The surface this nanobody covers on its target, a bacterial tyrosine-type recombinase/integrase, is built from helices, loops and short stretches of strand. It mixes aliphatic and aromatic side chains with histidines and several arginines.

Target sequence: MFDNRKHLTSREVERLLEAIKGSRNAPRDFCLVLLMYRHGLRVSEACRLRLDQVDTKSRQLHVTRLKGGLSTTHPLRGDELRAIQKWLSVRGKLKPESKAFFVSEQKKPLHRSTVNLSRWKSFCPIASAK

Starting nanobody: EVQLQASGGGLVQAGGSLRLSCAASRSISSFGMTGWYRQAPGKQRELVASIVGAGITNYPDSVKGRFAISRDNAENTVYLQMNSLKPEDTAVYYCNTRGFFGPDFWGQGTQVTVSS

Here is the predicted structure of the unmutated complex.
Amino acid sequence: MFDNRKHLTSREVERLLEAIKGSRNAPRDFCLVLLMYRHGLRVSEACRLRLDQVDTKSRQLHVTRLKGGLSTTHPLRGDELRAIQKWLSVRGKLKPESKAFFVSEQKKPLHRSTVNLSRWKSFCPIASAK
Amino acid sequence: EVQLQASGGGLVQAGGSLRLSCAASRSISSFGMTGWYRQAPGKQRELVASIVGAGITNYPDSVKGRFAISRDNAENTVYLQMNSLKPEDTAVYYCNTRGFFGPDFWGQGTQVTVSS
């Protein structure tokens, strides 16, 4: 038995965002999924995102692309800023030594294994679009 | 799976214009990024235009001001308008979209040839 589809639709992303609100690590995970969705980040790009790439004062995200993409600067919308500020409040209480924007409960940069489709499907049953 | 169909290539004189189309089997506005890449013989594939879920577009300096990417969500189609074409723009052009949490999806290439 196989799940052949290896991506989420827009509707599934919206459902995931709603499901995250009631979960452990909600401020981190909501911000992560929202930024990935709006700015087209690969999982590896999101996991490598650094604090100095997120400028809440100027409302800019400095996007670094991998695999030959074009690195550039994107504006941040109000809902993204709110999600970022919620996460940074929680992150600040952890006092991590890492410069990574997203950190685990152990205060280290997120691993790709934390941010993968299989984990999110088990967390929120998201059916394939067929 | 997302199917992409690229079209609109051809032979054009320098200074001319072409519009490439990339039709998708599903809404491409629901993916994180859609882009146009090109590859000339003996060269590495390079990104020439991208559009992300928020509608932000980006271009390398080599085509900025001459190329414009746009999308039509009603038709599930992304376009590349190429103006002021130069012989250096000769390449096979590919469209690509990135599935959210998923792999890249690529269209078949369309040949663009700019004669001097």
């Amino acid at each position: 038995m196989f799940d052949n589809r290896k991506h989420l639709t827009s509707r599934e992303v919206e459902r995931l965002l709603e499901a995250i609100k009631g979960s452990r690590n909600a401020p981190r995970d909501f911000c992560l999924v929202l930024l990935m969705y709006r700015h087209g980040l690969r999982v590896s790009e999101a996991c490598r995102l650094r604090l100095d790439q997120v400028d809440t004062k100027s409302r800019q995200l400095h996007v670094t692309r991998l695999k030959g993409g074009l690195s550039t600067t994107h504006p941040l919308r109000g809902d993204e800023l709110r999600a970022i500020q919620k996460w940074l409040s929680v992150r600040g209480k952890l006092k991590p030594e890492s410069k990574a924007f997203f950190v685990s409960e152990q205060k280290k940069p997120l691993h790709r294994s934390t941010v993968n489709l299989s984990r999110w499907k088990s967390f929120c049953p998201i059916a394939s679009a067929k | 799976e997302v199917q992409l169909q690229a079209s609109g290539g051809g032979l054009v004189q320098a200074g001319g214009s072409l519009r490439l189309s990339c039709a998708a089997s599903r809404s491409i506005s629901s993916f994180g990024m859609t882009g146009w890449y090109r590859q000339a013989p003996g060269k590495q594939r390079e990104l020439v235009a991208s559009i992300v879920g928020a509608g932000i577009t980006n271009y390398p300096d080599s085509v900025k001001g001459r190329f414009a990417i746009s999308r039509d969500n009603a038709e599930n189609t992304v376009y590349l308008q190429m103006n002021s074409l130069k012989p250096e723009d000769t390449a096979v052009y590919y469209c690509n979209t990135r599935g959210f949490f998923g792999p890249d999806f690529w269209g078949q290439g369309t040949q663009v040839t700019v004669s001097s």

Every structure and every verdict on binding here comes from computation, not from experiment. Residues are numbered sequentially along each chain, without an antibody numbering scheme.

At the start, most contacts come from CDR3, the binder's third binding loop. Its Phe100 and Phe101 lie against largely hydrophobic target residues, while its Arg98 and Asp104 form salt bridges with target Glu45 and Arg42, respectively. Each mutant is made from, and compared with, the working design, which is initially this nanobody.

What happens when binder Phe100 to Leu is combined with Pro103 to Asp in CDR3?

Result: Predicted binding is improved, and both edits enter the working design. Phe100 touches target Leu8, Val13, Val33, Met36 and Tyr37 and shares a backbone hydrogen bond with Leu8, whereas Leu100 keeps only Met36. Asp103 just grazes target Lys6, where the proline rested. The pose shifts, and binder Phe31 gains target Leu8. The smaller side chain or freer backbone may let the binder settle better, but neither edit can be credited alone.

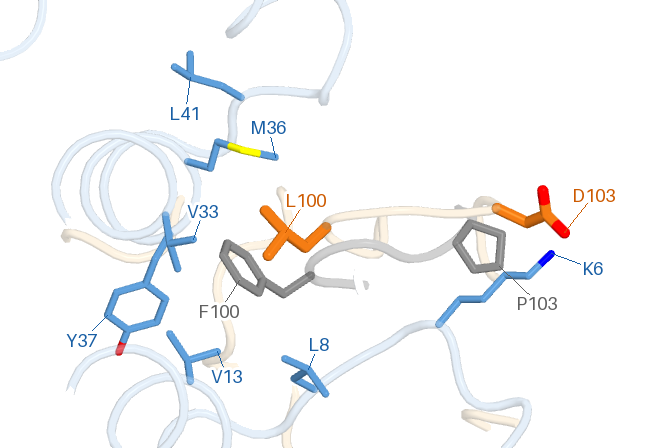
Phe100 to Leu and Pro103 to Asp near target Lys6, Leu8, Met36 and Tyr37, with old side chains gray, new ones orange and target residues blue. These views use one predicted model apiece and draw its polar contacts as dashes; some don't hold up in repeat predictions, and the text doesn't count them.

How does the binder fare with Arg98 to Leu and Asp104 to Ser, both in CDR3?

Result: The pair is predicted to weaken binding greatly and is dropped. In the working design, Arg98 lies against target Arg42 despite their like charges, and Asp104 forms a salt bridge with that same arginine. The mutant cannot be placed reliably on the target. The aspartate plausibly offsets the two neighboring positive charges, in an arrangement that leucine and serine cannot reproduce.

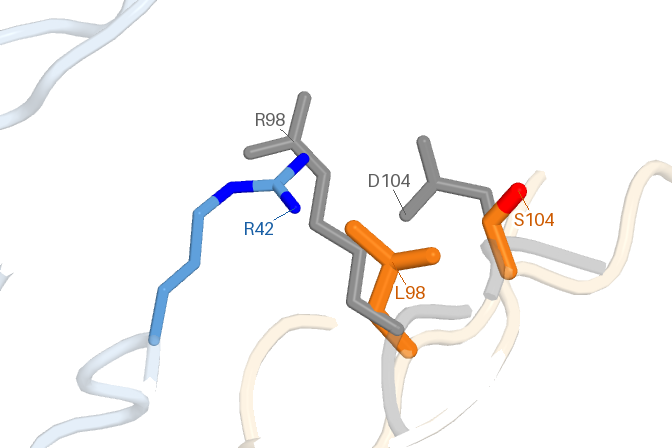
Arg98 to Leu and Asp104 to Ser beside target Arg42, with the mutant laid onto the earlier pose.

What does Ser27 to Thr do in the binder's CDR1?

Result: Predicted binding is essentially unchanged, and serine stays. Ser27 only brushes target His7 and Ser10, and threonine makes no lasting contact. Elsewhere, binder Phe101 gains target Leu16 and binder Gly102 gains a backbone hydrogen bond with target Lys6, without evident benefit.

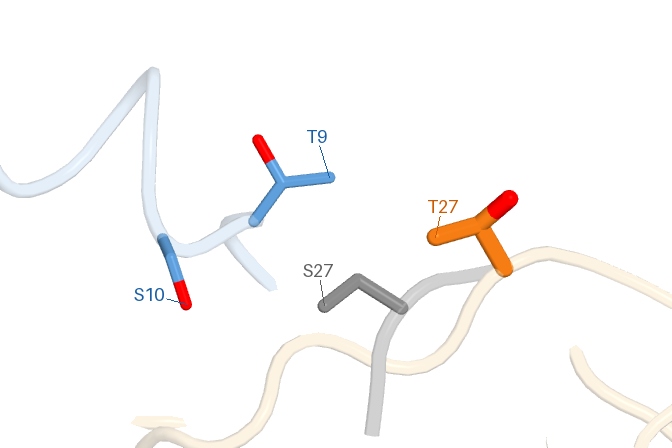
Ser27 to Thr near target Thr9 and Ser10.

What follows from binder Gly32 to Ser in CDR1 with Ala54 to Val in CDR2?

Result: The pair is predicted to be tolerated, with no clear gain, and is not kept. Gly32 scarcely reaches target Gly40, while serine rests against target Tyr37. Valine preserves alanine's packing and backbone hydrogen bond with target Arg38, which may be why the extra bulk passes. Binder Phe101 picks up target Leu16, and binder Phe31 loses target Leu8.

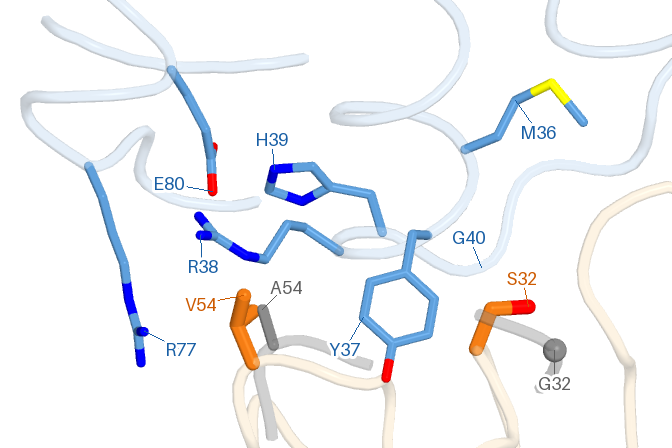
Gly32 to Ser and Ala54 to Val near target Tyr37, Arg38 and Gly40.

Does binder Ser27 to Gly make a difference?

Result: The mutant ranks about the same, so the working design stands. Removing the side chain ends the faint contact with target His7 and Ser10. With serine, threonine and glycine all faring alike, this CDR1 position appears to contribute little.

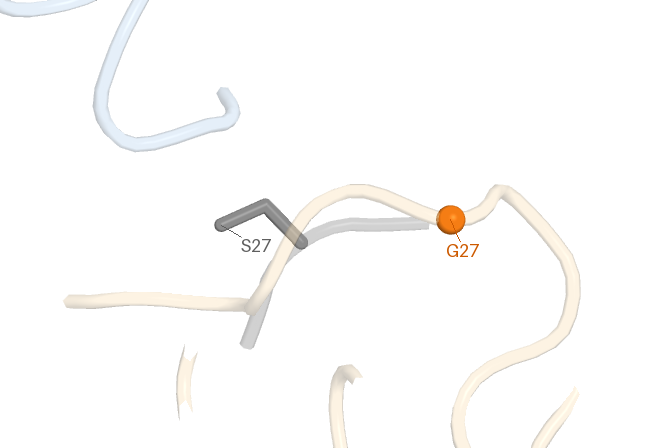
Ser27 to Gly, with the old binder laid onto the new pose and no target residue close enough to draw.

What is the effect of Val52 to Ile in the binder's CDR2?

Result: This edit is predicted to be severely damaging, and valine is retained. Val52 nestles against target His39, Gly40 and His74, but with isoleucine no dependable pose emerges. Both side chains are branched and hydrophobic, differing by a single methylene group, so the likely problem is lack of room. A chemically conservative edit can still be disruptive at a close-fitting site.

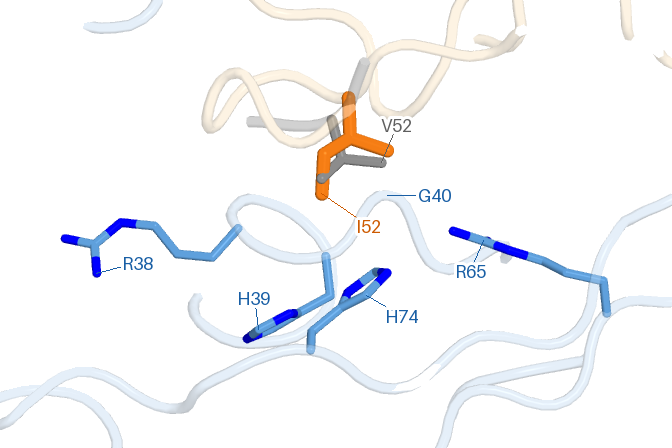
Val52 to Ile among target Arg38, His39, Gly40 and His74.

How do binder Phe31 to Leu in CDR1 and Thr97 to Pro in CDR3 turn out?

Result: Predicted binding is reduced, and neither edit is kept. Phe31 lies against target Leu8 and Tyr37, while Thr97 skims target His7. The mutant adopts a different pose, in which neither new residue holds a contact. Losing the aromatic ring could be responsible, as could proline's restriction of the backbone at the base of CDR3.

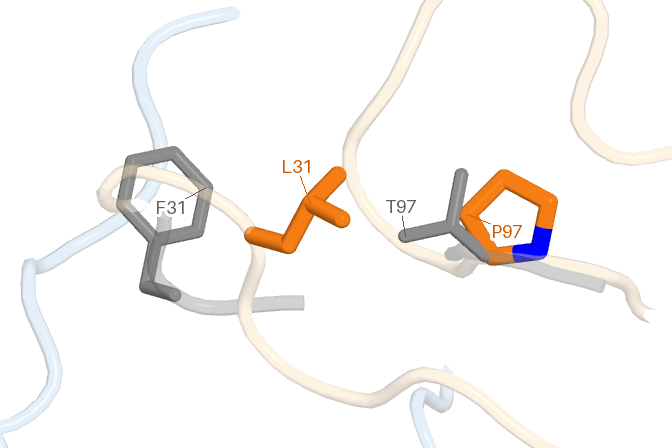
Phe31 to Leu and Thr97 to Pro, with the old binder laid onto the new pose and no target residue within drawing range.

What comes of pairing binder Ile56 to Gln in CDR2 with Arg98 to Leu in CDR3?

Result: The combination is computed to be unfavorable and is set aside. Ile56 covers target His74 and Pro75, and Arg98 meets target Arg42. The mutant docks differently, with Gln56 at target Pro125 and Leu98 at target Asn116, Arg119 and Trp120. Making a hydrophobic contact polar and a charged one hydrophobic probably spoils the match to the original site.

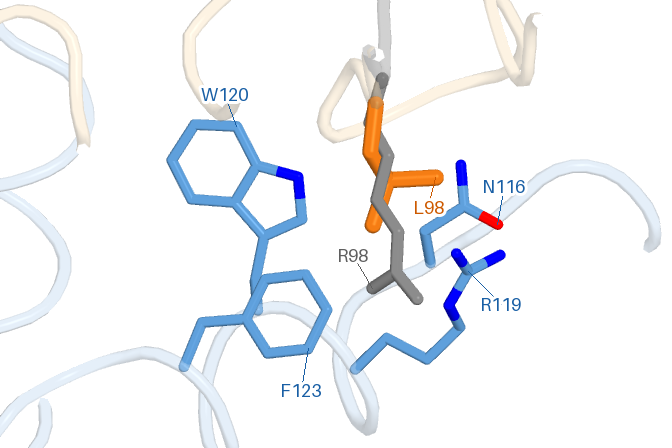
Arg98 to Leu near target Asn116, Arg119 and Trp120, with the old binder laid onto the new pose.

What if the binder takes Ala54 to Asp in CDR2 and Phe105 to Tyr in CDR3?

Result: The mutant ranks worse and is discarded. Asp54 forms salt bridges with target Arg38 and Arg77 but lacks alanine's backbone hydrogen bond to Arg38, and binder Val52 loses target His74. Tyr105 touches target His7 just as phenylalanine does. The new charge pairs may not repay a disturbed CDR2 fit, although the tyrosine cannot be ruled out.

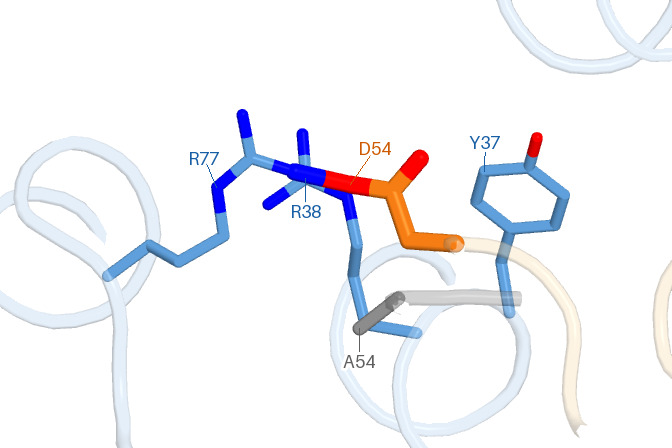
Ala54 to Asp beside target Tyr37, Arg38 and Arg77.

How does Gly53 to Ala in the binder's CDR2 affect the interface?

Result: The edit is predicted to strengthen binding and joins the working design. Glycine hardly meets target Tyr37 and Arg38, whereas alanine's methyl group packs against both. Binder Ser29 gains a backbone hydrogen bond to target Tyr37, and binder Gly102 one to target Lys6, though binder Phe31 loses target Leu8. The methyl probably fills a small gap and may also steady the loop.

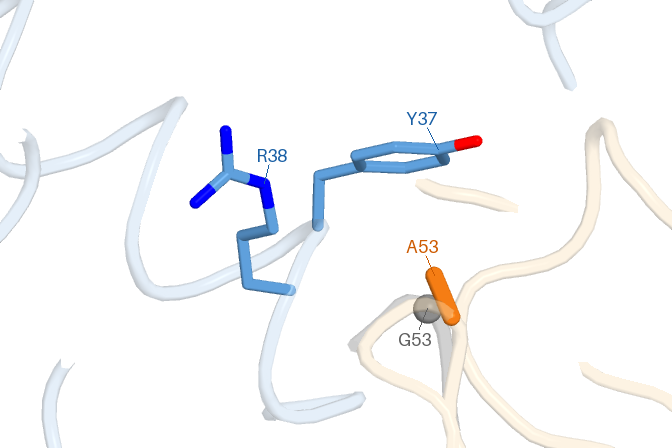
Gly53 to Ala beside target Tyr37 and Arg38.

What do binder Tyr59 to Phe in CDR2 and Leu100 to Tyr in CDR3 do together?

Result: They are predicted to weaken binding and are not adopted. Either residue at 59 only grazes target Leu70. Leu100 now touches target Met36 and Tyr37; tyrosine keeps both and adds a backbone hydrogen bond with target Val43. Despite some new packing elsewhere, the hydrogen bonds from binder Ser29 and Gly102 disappear, and binder Phe101 leaves target Met36. The larger ring may displace its neighbors.

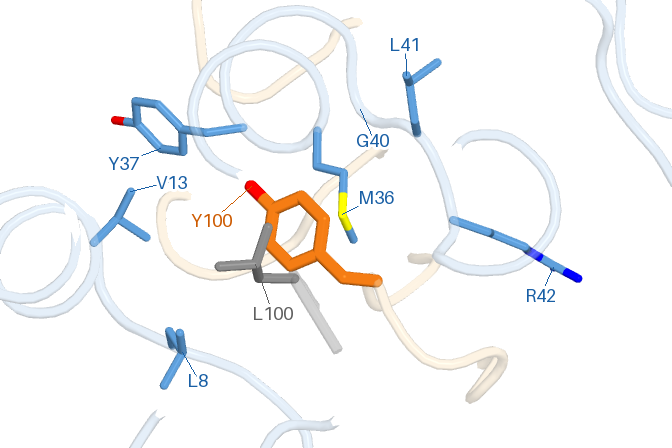
Leu100 to Tyr near target Leu8, Val13, Met36 and Tyr37.

Where do binder Ser30 to Leu in CDR1 and Asn58 to Trp in CDR2 lead?

Result: Predicted binding is sharply reduced, and the working design stays as it is. Ser30 touches target Thr9, but leucine finds no stable partner. Asn58 hydrogen-bonds to target Thr72 and His74, whereas tryptophan merely lies against target Leu70 and Thr72. Binder Ser29 also loses its bond to target Tyr37. Hydrophobic bulk seems a poor substitute for these small polar residues, though either edit could dominate.

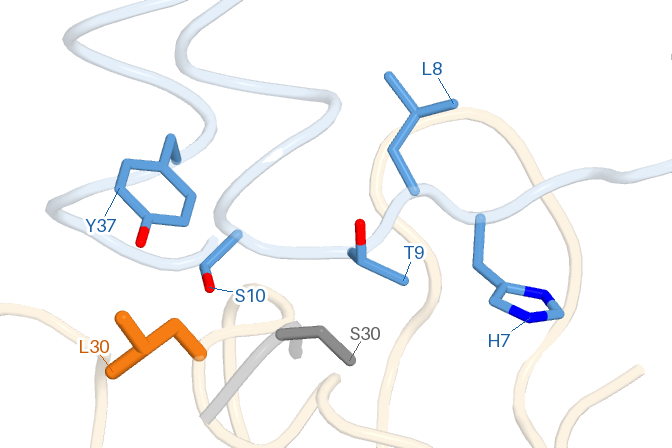
Ser30 to Leu near target Thr9, Ser10 and Tyr37.

How does the binder respond to Gly99 to Lys and Leu100 to Arg in CDR3?

Result: The mutant ranks far worse and is not carried forward. The pose changes, and Lys99 holds no contact where glycine lightly touched target His7. Arg100 trades leucine's packing against target Met36 and Tyr37 for a hydrogen bond to the backbone of target Leu8. Two long, positive side chains probably suit neither this hydrophobic patch nor its basic surroundings.

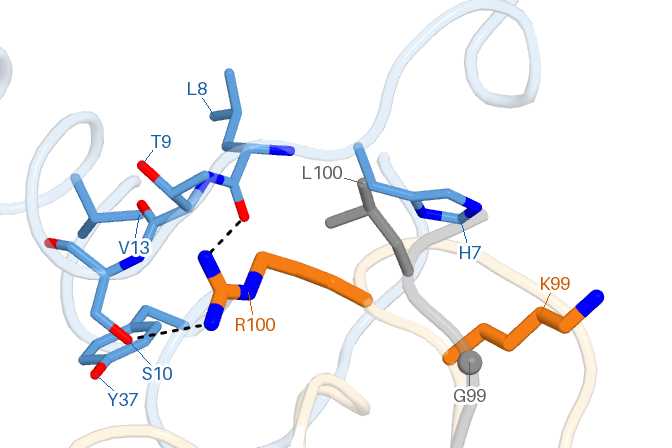
Gly99 to Lys and Leu100 to Arg near target His7, Leu8 and Tyr37, with the old binder laid onto the new pose.

What happens when binder Leu100 to Tyr comes with Gly102 to Tyr, also in CDR3?

Result: The pair is predicted to be damaging and is left behind. Tyr100 retains target Met36 and Tyr37 and adds hydrogen bonds to the backbones of target Tyr37 and Val43. Tyr102 reaches target Arg112 but gives up glycine's backbone bond with target Lys6. Both Tyr100 mutants lose binder Ser29's hydrogen bond and binder Phe101's contact with target Met36, which implicates that tyrosine without isolating it.

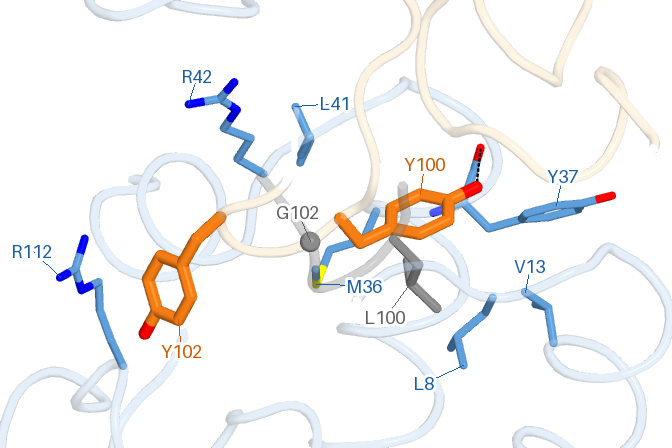
Leu100 to Tyr and Gly102 to Tyr near target Met36, Tyr37 and Arg112.

What does Phe31 to His change in the binder's CDR1?

Result: Predicted binding is about the same, and the edit is not taken up. Histidine packs against target His7 as phenylalanine does and adds a hydrogen bond to it, while binder Gly102 loses its backbone bond with target Lys6. The gain and loss may roughly cancel.

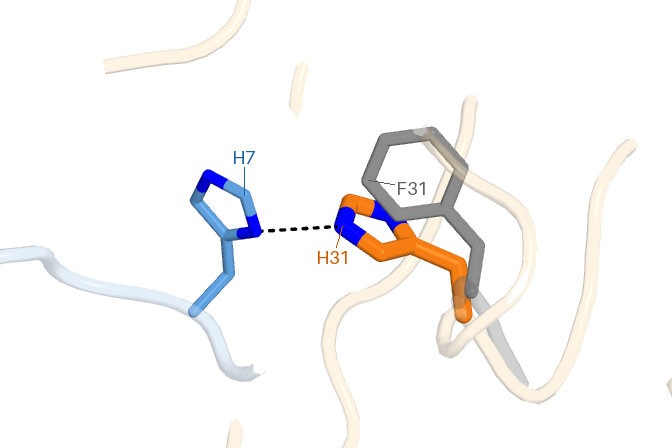
Phe31 to His beside target His7.

How do Phe31 to Gln and Gly32 to Pro fare in the binder's CDR1?

Result: The pair is predicted to be advantageous, and this mutant becomes the working design. Gln31 keeps the contact with target His7 and adds a hydrogen bond to the backbone of target Leu8. Pro32 rests against target Tyr37, which glycine only brushed. The backbone bond to Tyr37 passes from binder Ser29 to Ser30, while Ser30's contact with target Thr9 and binder Gly102's bond to target Lys6 are lost. The amide's hydrogen bond and proline's rigid ring may both help, but their shares cannot be separated.

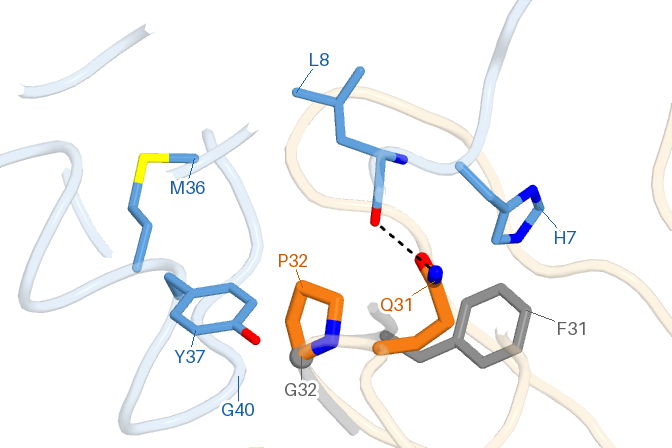
Phe31 to Gln and Gly32 to Pro near target His7, Leu8 and Tyr37.

What is the outcome of binder Gln31 to Phe in CDR1 with Ala54 to Lys in CDR2?

Result: These edits are computed to be strongly unfavorable and are dropped. Phe31 still touches target His7 but lacks glutamine's bond to target Leu8. Lys54 gains a salt bridge with target Glu80 and a hydrogen bond to the backbone of target Pro75, yet approaches the positive target Arg77 and loses the backbone bond with target Arg38. Binder Val52 also loses Arg38. Aspartate and lysine at 54 both forfeit a bond that the tolerated valine keeps, suggesting that it matters, though each came with another edit.

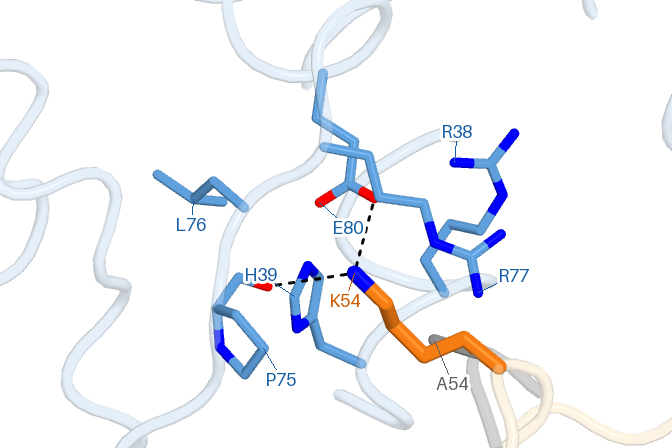
Ala54 to Lys among target Arg38, Pro75, Arg77 and Glu80.

The best design overall carries Phe31 to Gln, Gly32 to Pro, Gly53 to Ala, Phe100 to Leu and Pro103 to Asp. Its predicted binding is greatly improved over the start, and its interface is modelled with confidence.

Final nanobody: EVQLQASGGGLVQAGGSLRLSCAASRSISSQPMTGWYRQAPGKQRELVASIVAAGITNYPDSVKGRFAISRDNAENTVYLQMNSLKPEDTAVYYCNTRGLFGDDFWGQGTQVTVSS

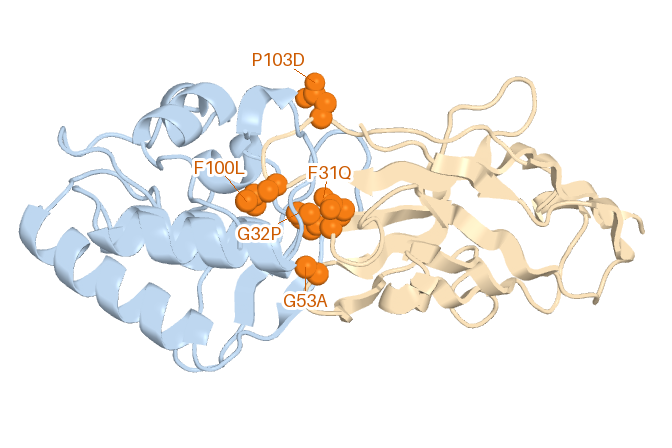
The whole final complex, with the target pale blue, the binder pale orange and side chains that differ from the start as orange spheres.

The predictions favor a binder that surrounds target Met36, Tyr37 and Arg38 with compact nonpolar side chains: proline at 32, alanine at 53 and 54, and leucine at 100. Binder Phe101 supplies an aromatic ring for target Leu16, Met36, Leu117 and Trp120, while binder Val52 and Ile56 pack around target His74. The favored polar contacts join binder Gln31 to the backbone of target Leu8, binder Asn58 to target Thr72, binder Arg98 to the backbone of target Gly40, and binder Asp104 to target Arg42. Binder position 27 appears indifferent among the small residues tried.

The clearest thing to avoid is isoleucine at binder position 52. On the less direct evidence of paired edits, the predictions also disfavor charge at 54, tyrosine at 100, positive side chains at 99 and 100, hydrophobic bulk at 30 and 58, and removal of Arg98 and Asp104. They favor small additions that preserve the fit of the loops over larger side chains that gain contacts at their neighbors' expense.